Target, the polyisoprenoid-binding protein YceI from Actinokineospora (possibly one domain of it): MTAGVTPVAIELPESARYRLVPTRCSARFTVTKLGLFRVSGEFTVSSGAVSVADGVARVHAELDAASFRTAMSQRDKDIKSAKFLDVAVFPTLSYDGELVGDRIEGTLRVRDRLVPTDLALTVVHFGPDRVDATATARIDRFEAGLTKAKGIVGQFVDIALTVTLVRSEGERT

Starting binder, a nanobody (VHH): QVQLVESGGGLVQAEGSLRLSCLVSGDLFNSGFLGWYRQAPGKQREFVARILGETRIEYADSVRGRFTISKDNSKKTLYLQMGSLQPEDTAVYYCRLLTTPGYWGQGTQVTVSS

Folding the sequences together gives this model.
Amino acid sequence: MTAGVTPVAIELPESARYRLVPTRCSARFTVTKLGLFRVSGEFTVSSGAVSVADGVARVHAELDAASFRTAMSQRDKDIKSAKFLDVAVFPTLSYDGELVGDRIEGTLRVRDRLVPTDLALTVVHFGPDRVDATATARIDRFEAGLTKAKGIVGQFVDIALTVTLVRSEGERT
Amino acid sequence: QVQLVESGGGLVQAEGSLRLSCLVSGDLFNSGFLGWYRQAPGKQREFVARILGETRIEYADSVRGRFTISKDNSKKTLYLQMGSLQPEDTAVYYCRLLTTPGYWGQGTQVTVSS
Repeated sequence: MTAGVTPVAIELPESARYRLVPTRCSARFTVTKLGLFRVSGEFTVSSGAVSVADGVARVHAELDAASFRTAMSQRDKDIKSAKFLDVAVFPTLSYDGELVGDRIEGTLRVRDRLVPTDLALTVVHFGPDRVDATATARIDRFEAGLTKAKGIVGQFVDIALTVTLVRSEGERT
Repeated sequence: QVQLVESGGGLVQAEGSLRLSCLVSGDLFNSGFLGWYRQAPGKQREFVARILGETRIEYADSVRGRFTISKDNSKKTLYLQMGSLQPEDTAVYYCRLLTTPGYWGQGTQVTVSS
């Protein structure tokens, strides 16, 4: 998890708000096909925020479901269809979580289902105005109702995130 | 207002047992995932056990084999059966509902004397 990275200790301010910088974020989802081949796709991060109040950090993030992309356009079309993500009806995947100890514990909403999703967090840079972090998770796609292709596509999805957060200044207005 | 109410804490001797209960407001019981956490004096709140699905139960390594989590859907109650208690199990135990937003109970004190 943290191998090959020098983690920085997290010292949360008593109160703060951070926003994700979508262009500096990645959300990669990986499954195993036929027990052997790893197939990856990425979502665009649409938005996100971390709010710290009374030393409690809460996370909200959104992924654009229609942005999902792999190396194969036909796979992308299939995954976005009603059989899987159904992006016409469910345009957003959303995450809500809370920092508990050294992990973020939360849920990912996929279509109309909540999937328990804990993020193993590694802070790469922690400064007064900017935080860079990586995170990993593993989810059970069947809990999201994504049960097609059993026996071909593995049950578990590995998630790798890279994020940049910037501290929001309170507007004076 | 969310209500998660823990009970069953108290003072117990080492090697003893306790059963904690957490009553969850009826509409919330099935809205997410339920678990137990604890916080000893001077330490961070830590995970103990949680129920994530039909058959998925997770335990912290420090309690595996000694503690059993369960729930009763008809009573809207989460349980933690704690056995072979040791002084290091002394903490405030919290019930948590993991949903959007997440909720914590107010906690119940467990004290294990030697």

The site lies mostly on target strands, which supply Arg58, Asp96, Gly97, Glu98, Val100, Arg103, Glu105, Gly106, Thr107, Arg109, Leu114, Pro116 and Asp118, while a helix contributes Glu143. Residues are numbered sequentially along each chain, not by an antibody scheme. All structures and outcomes here are computed predictions, with no affinity measurements behind them. Each mutant is built from, and compared with, the best design so far, called the working design.

## Mutant 1

How does CDR3 take to tyrosine in place of Leu98, glutamate in place of Thr99 and leucine in place of Gly102?

The result is a predicted loss. In the starting binder, Leu98 rests on the target's Gly106 and Thr107, while Thr99 and Gly102 only graze its Leu114 and Arg58, respectively. The mutant cannot be placed reliably on the target, and no one mutation can be singled out as the cause.

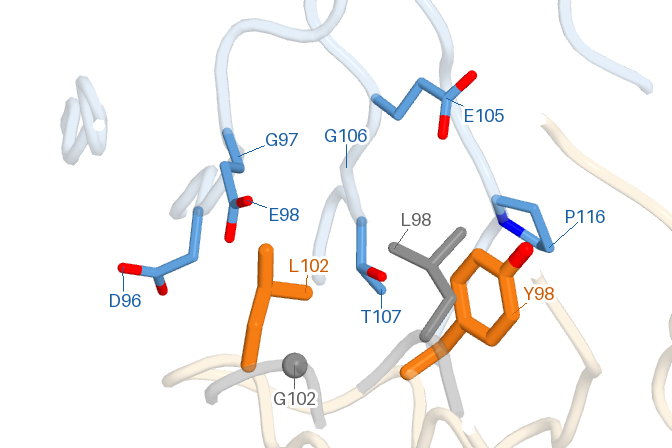
Tyrosine in place of Leu98 and leucine in place of Gly102 near the target's Glu98, Gly106 and Thr107, with old side chains gray, new ones orange and target residues blue. Each close-up shows one of several predicted models, with close polar atoms joined by dashes; the text follows the consensus of the predictions, so the two can differ.

## Mutant 2

What follows from histidine in place of Arg96, in CDR3?

This mutant is inferior by the score. The binder's Arg96 forms salt bridges with two target glutamates, Glu98 and Glu105. Histidine is shorter and mostly uncharged at neutral pH, so it probably cannot serve both, and the model no longer settles on a binding position.

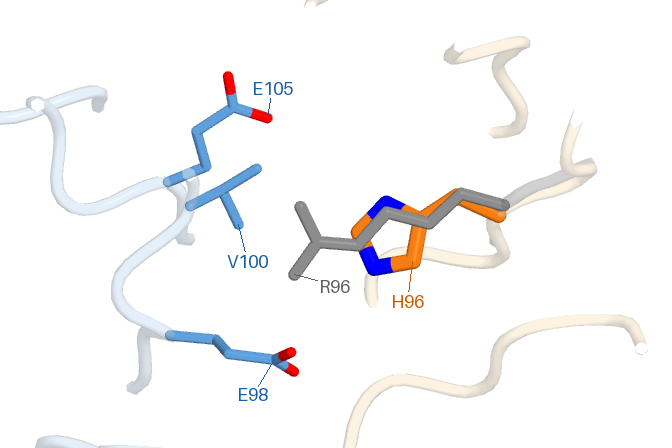
Histidine in place of Arg96, with the target's Glu98, Val100 and Glu105.

## Mutant 3

What does aspartate in place of Gly102 do in CDR3?

It brings a predicted loss. The glycine lies at the fringe of the target's Arg58, which might seem a partner for an acid, but the target's Asp96 and Glu98 are also in this area. Repulsion from them could explain why no dependable complex emerges.

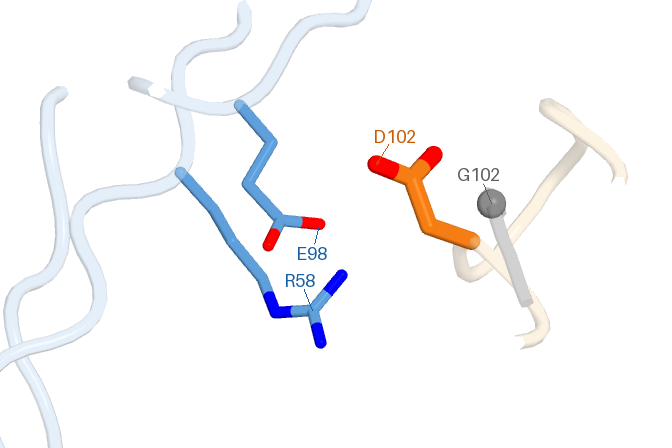
Aspartate in place of Gly102, laid onto the earlier design's pose beside the target's Arg58 and Glu98.

## Mutant 4

How does the binder fare with tryptophan in place of Leu52, in CDR2?

By the score, it is inferior. Leucine makes a nonpolar contact with the ring of the target's Pro116. Aromatic rings often stack well on proline, but tryptophan may be too bulky here, and the mutant's placement is uncertain.

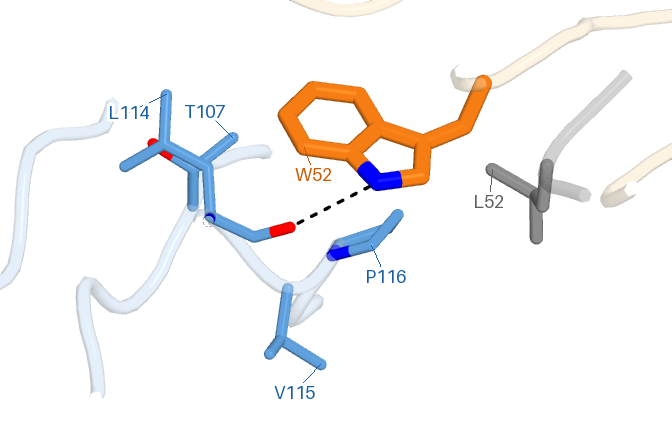
Tryptophan in place of Leu52, near the target's Leu114 and Pro116.

## Mutant 5

What comes of glutamine in place of Arg50 and histidine in place of Arg56, both in CDR2, with lysine in place of Arg96?

Together they give a predicted loss. All three arginines form salt bridges with the target: Arg50 with Asp118, Arg56 with Glu143, and Arg96 with Glu98 and Glu105. Only lysine keeps a full positive charge, and it lacks arginine's broad hydrogen-bonding tip. Weaker charge pairing plausibly explains the lack of a well-defined complex, though each mutation's share is unknown.

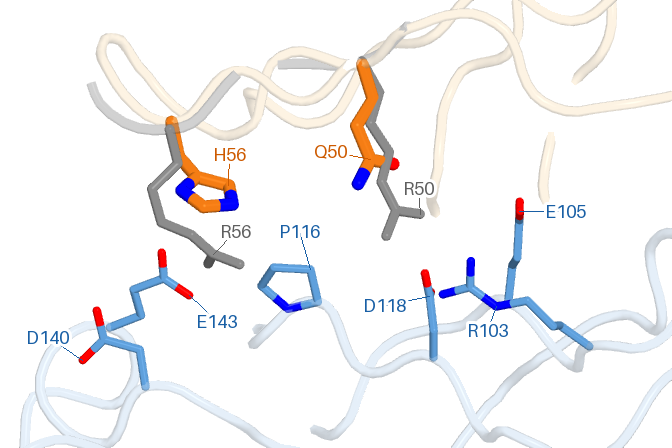
Histidine in place of Arg56 and glutamine in place of Arg50, laid onto the earlier design's pose near the target's Asp118 and Glu143.

## Mutant 6

What is the effect of phenylalanine in place of Leu52, isoleucine in place of Leu98 and isoleucine in place of Thr100?

The combination is inferior by the score. The original side chains lie against the target's Pro116, its Gly106 and Thr107, and its Asp96, respectively. The replacements are all hydrophobic but reshape three contacts at once, and the mutant finds no clear docking position. Which change matters is unresolved.

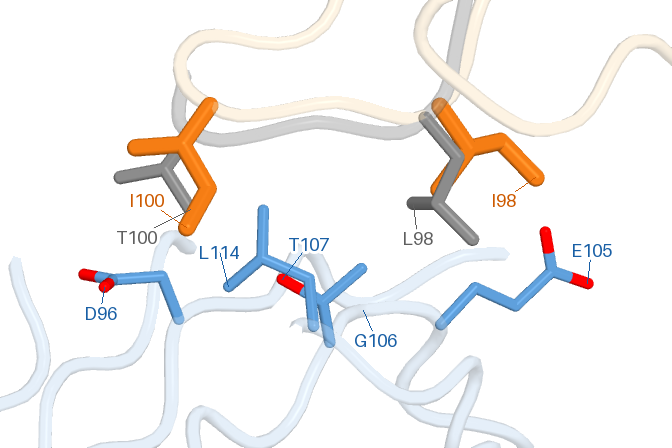
Isoleucine in place of both Thr100 and Leu98, near the target's Asp96, Gly106 and Thr107.

## Mutant 7

What happens with leucine in place of Phe33, in CDR1, and valine in place of Thr100, in CDR3?

A loss is predicted. The binder's Phe33 spreads across the target's Thr107, Leu114 and Pro116, and its Thr100 meets the target's Asp96. Leucine gives up the flat ring, while valine removes a hydroxyl beside an acid. Either might be why the modelled complex becomes unreliable.

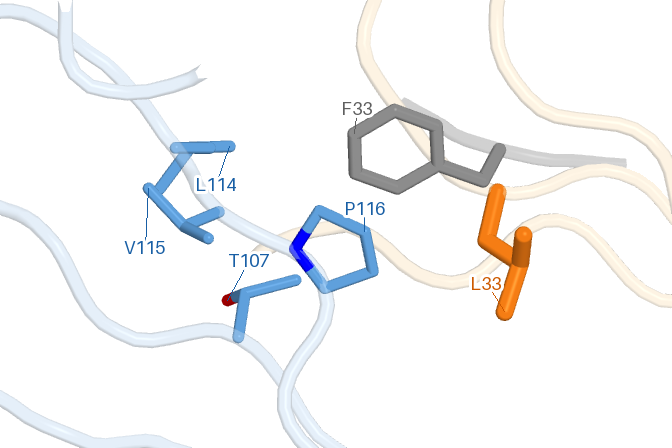
Leucine in place of Phe33, laid onto the earlier design's pose by the target's Thr107, Leu114 and Pro116.

## Mutant 8

How does phenylalanine in place of Gly102 change things?

This is a predicted gain. Where glycine merely brushed the target's Arg58, the ring lies along its Asp96, Gly97 and Glu98. A glycine in a strand leaves backbone exposed, and a flat ring can probably cover it without bringing the charge that aspartate did. This mutant becomes the working design.

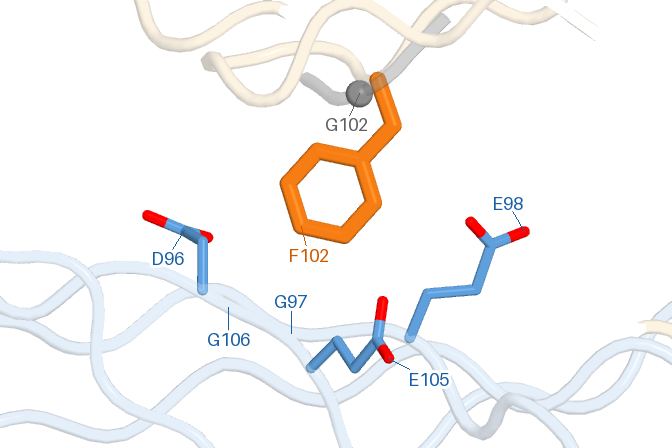
Phenylalanine in place of Gly102, with the target's Asp96, Gly97 and Glu98.

## Mutant 9

What results from tyrosine in place of Phe33, glutamate in place of Leu52 and histidine in place of Leu98?

The mutant is far inferior by the score. In the working design these three residues make largely nonpolar contacts across the target's Gly106, Thr107, Leu114 and Pro116. Every replacement is more polar, and glutamate adds negative charge toward an acid-rich site. No trustworthy complex is found, but the blame cannot be divided among the three.

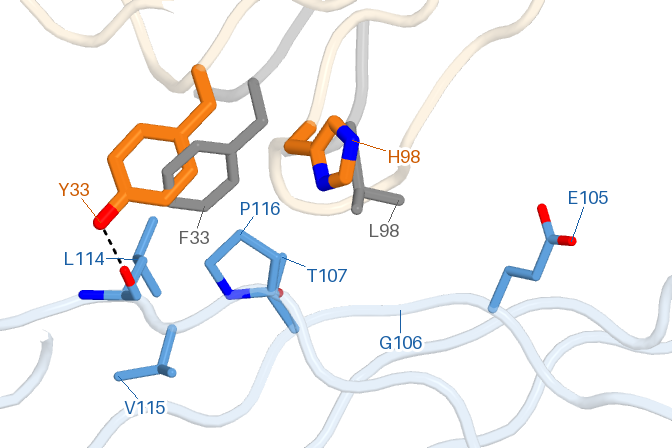
Tyrosine in place of Phe33 and histidine in place of Leu98, near the target's Gly106, Thr107 and Pro116.

## Mutant 10

What results from tyrosine in place of Phe33, threonine in place of Gly53 in CDR2, and valine in place of Leu98?

The predicted gain is large. On the binder, Tyr33 keeps contact with the target's Thr107 and Pro116 but lets go of Leu114, and the smaller Val98 touches only Gly106. Thr53 reaches the target's Pro116 and Glu143, where glycine had no lasting contact. The binder's Arg50 also gains a salt bridge with the target's Glu105.

The loops may be seating better as a group, and none of the three earns the credit alone. Tyrosine at 33 is evidently acceptable in this company, which shifts suspicion in mutant 9 toward the other two mutations. The working design takes on all three.

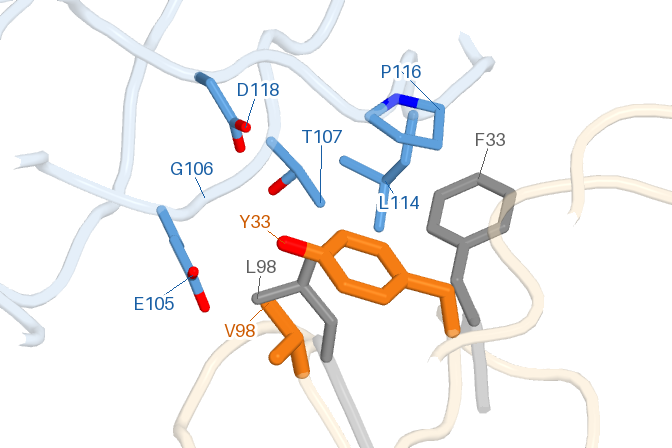
Tyrosine in place of Phe33 and valine in place of Leu98, with the target's Gly106, Thr107 and Pro116.

## Mutant 11

How does the design respond to tryptophan in place of Tyr33, isoleucine in place of Leu52 and glutamate in place of Arg56?

It suffers a large predicted loss. The first two mutations reshape side chains that rest on the target's Pro116. The third turns the salt bridge with the target's Glu143 into a potential meeting of two acids. That reversal is a natural suspect for the ill-defined complex, though it is not tested alone.

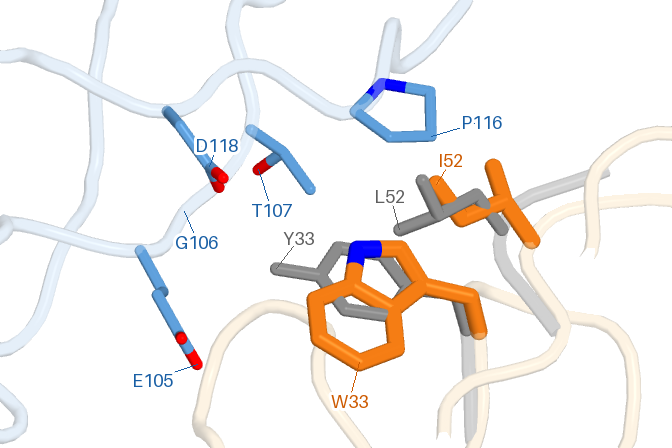
Tryptophan in place of Tyr33 and isoleucine in place of Leu52, laid onto the earlier design's pose near the target's Thr107 and Pro116.

## Mutant 12

What about asparagine in place of Arg56, on its own?

By the score, this is far inferior. Asparagine can form hydrogen bonds, but it has neither the reach nor the charge that arginine uses to pair with the target's Glu143. The binder's position becomes uncertain, suggesting that this salt bridge helps anchor it.

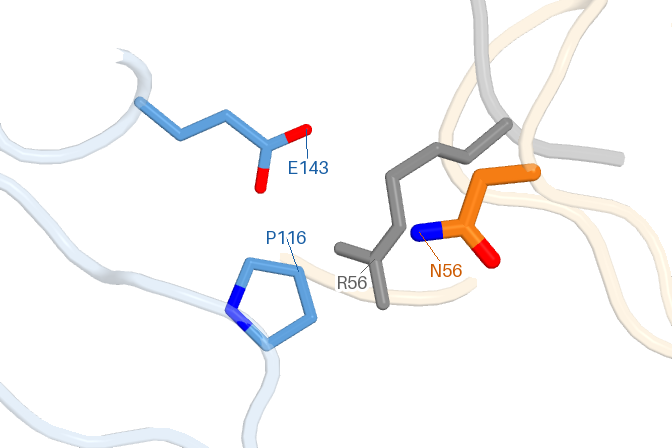
Asparagine in place of Arg56, with the target's Pro116 and Glu143.

## Mutant 13

And what about leucine in place of Arg56?

The prediction is a large loss. Leucine can mimic part of arginine's nonpolar stem but offers no charge to the target's Glu143, and no firm placement is found. With polar and hydrophobic substitutes both faring badly, the long, positive side chain appears to be what counts.

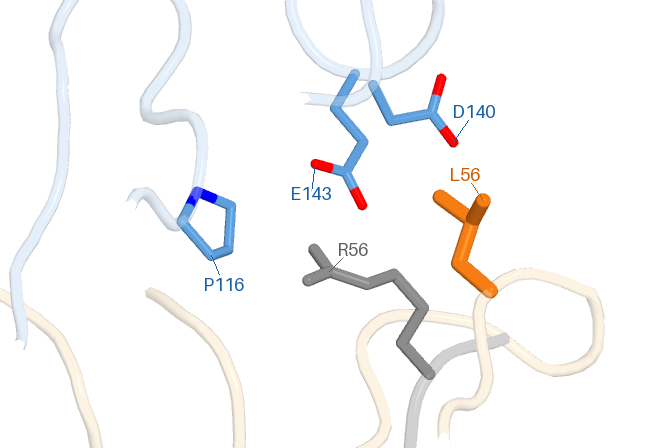
Leucine in place of Arg56, near the target's Pro116, Asp140 and Glu143.

## Mutant 14

What difference does valine in place of Leu52 make?

The mutant comes out far inferior by the score. Valine still touches the target's Pro116, and the binder's Phe102 even adds a contact with the target's Gly106. However, the binder's Arg50 loses its salt bridge with the target's Glu105, and its Thr53 comes away from Pro116. The shorter side chain seems to alter how CDR2 sits. Since the larger tryptophan also did worse, leucine's particular size and shape probably matter.

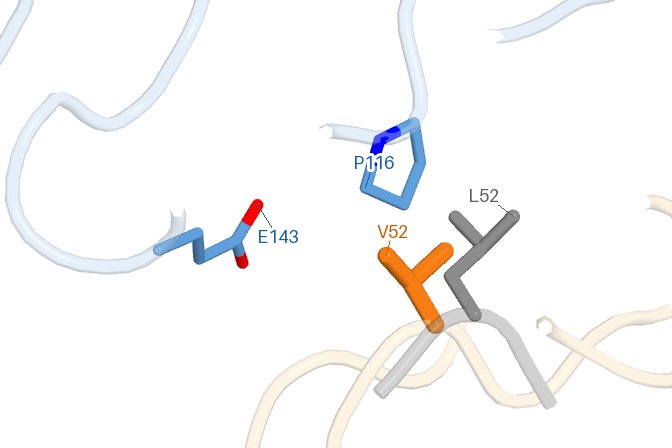
Valine in place of Leu52, with the target's Pro116 and Glu143.

## Mutant 15

What do proline in place of Glu54, in CDR2, and serine in place of Pro101, in CDR3, do together?

They yield a large predicted gain. Neither position holds a steady contact with the target, before or after, so the effect looks indirect. Nearby, the binder's Thr99 gains a backbone hydrogen bond with the target's Thr107, and its Thr100 comes to rest on the target's Leu114.

Serine may let CDR3 relax into place, while proline may stiffen CDR2 and also removes a negative charge. These remain inferences, as the mutations are not tested apart. Both enter the working design.

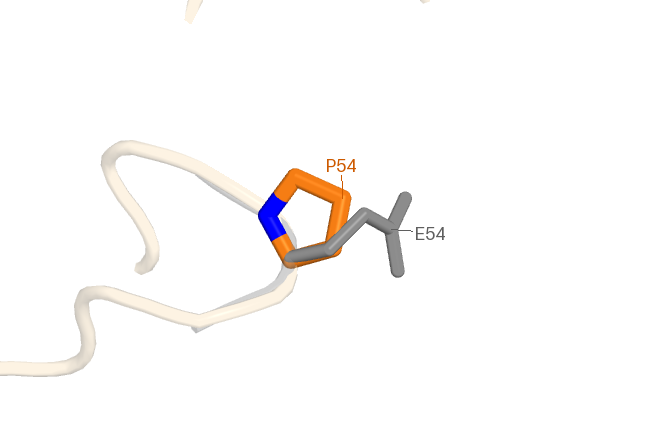
Proline in place of Glu54, with no target residue close enough to be drawn.

## Mutant 16

Where do serine in place of Arg96 and aspartate in place of Phe102 leave the design?

They leave it with a large predicted loss and no reliable placement. Serine cannot reproduce the salt bridges with the target's Glu98 and Glu105. Aspartate replaces a ring that by now covers the target's Arg58, Asp96, Gly97 and Glu98. Both mutations make CDR3 more negative against an acidic patch, so both probably contribute, in line with mutants 2 and 3.

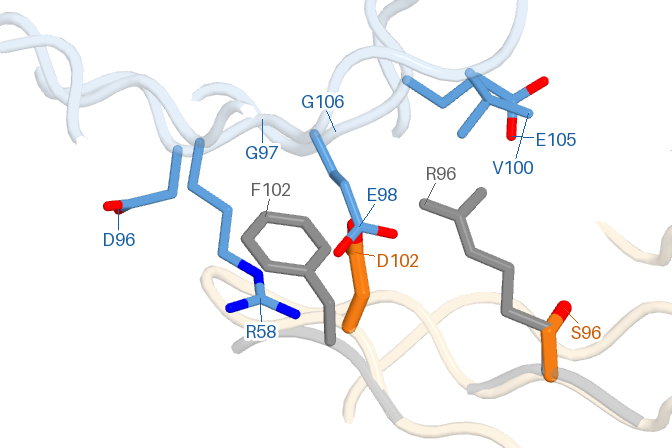
Aspartate in place of Phe102 and serine in place of Arg96, laid onto the earlier design's pose near the target's Asp96, Glu98 and Glu105.

## The final design

The best design overall is mutant 15: QVQLVESGGGLVQAEGSLRLSCLVSGDLFNSGYLGWYRQAPGKQREFVARILTPTRIEYADSVRGRFTISKDNSKKTLYLQMGSLQPEDTAVYYCRLVTTSFYWGQGTQVTVSS

It differs from the start by Tyr33, Thr53, Pro54, Val98, Ser101 and Phe102. It is far superior by the score, and its interface is predicted with confidence.

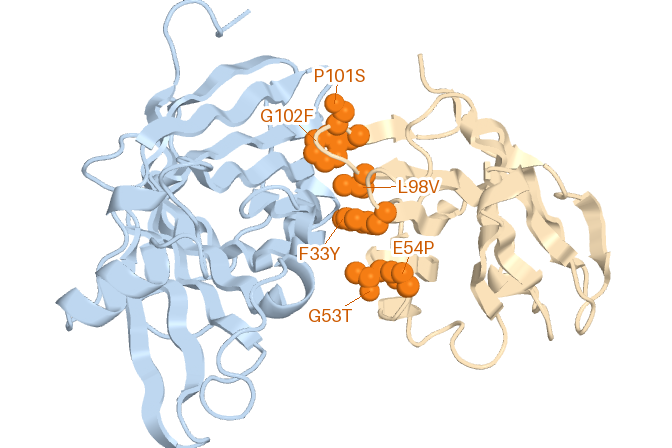
The whole final complex, with the target pale blue, the binder pale orange and the side chains that differ from the start as orange spheres.

## What this target wants

The predictions favor arginines facing the target's acids. The binder's Arg96 pairs with Glu98 and Glu105, Arg50 with Glu105 and Asp118 despite the target's nearby Arg103, and Arg56 with Glu143, while also hydrogen-bonding to the backbone of Pro116. Single mutations support the need for Arg56 and Arg96, whereas Arg50 was changed only in combination. The framework's Tyr37 and Trp104, never varied, add hydrogen bonds to the target's Glu105 and Glu98, respectively.

Between the charges, the models prefer closely fitted, uncharged side chains. The best supported are the binder's Phe102, lying over the strand at the target's Gly97, and its Leu52, against the target's Pro116. The binder's Tyr33, Thr53 and Val98 are favored as a set, covering the target's Gly106, Thr107 and Pro116, with Tyr33 hydrogen-bonding to the Gly106 backbone in the final model. Its Pro54 and Ser101 are favored as a pair, probably by shaping the loops so that Thr99 and Thr100 meet the target more closely.

The predictions argue against giving up the interface arginines, placing an acid at binder position 102, or making position 52 larger or smaller. Acids introduced at binder positions 52, 56 and 99 also appear only in predicted losses, though always alongside other mutations.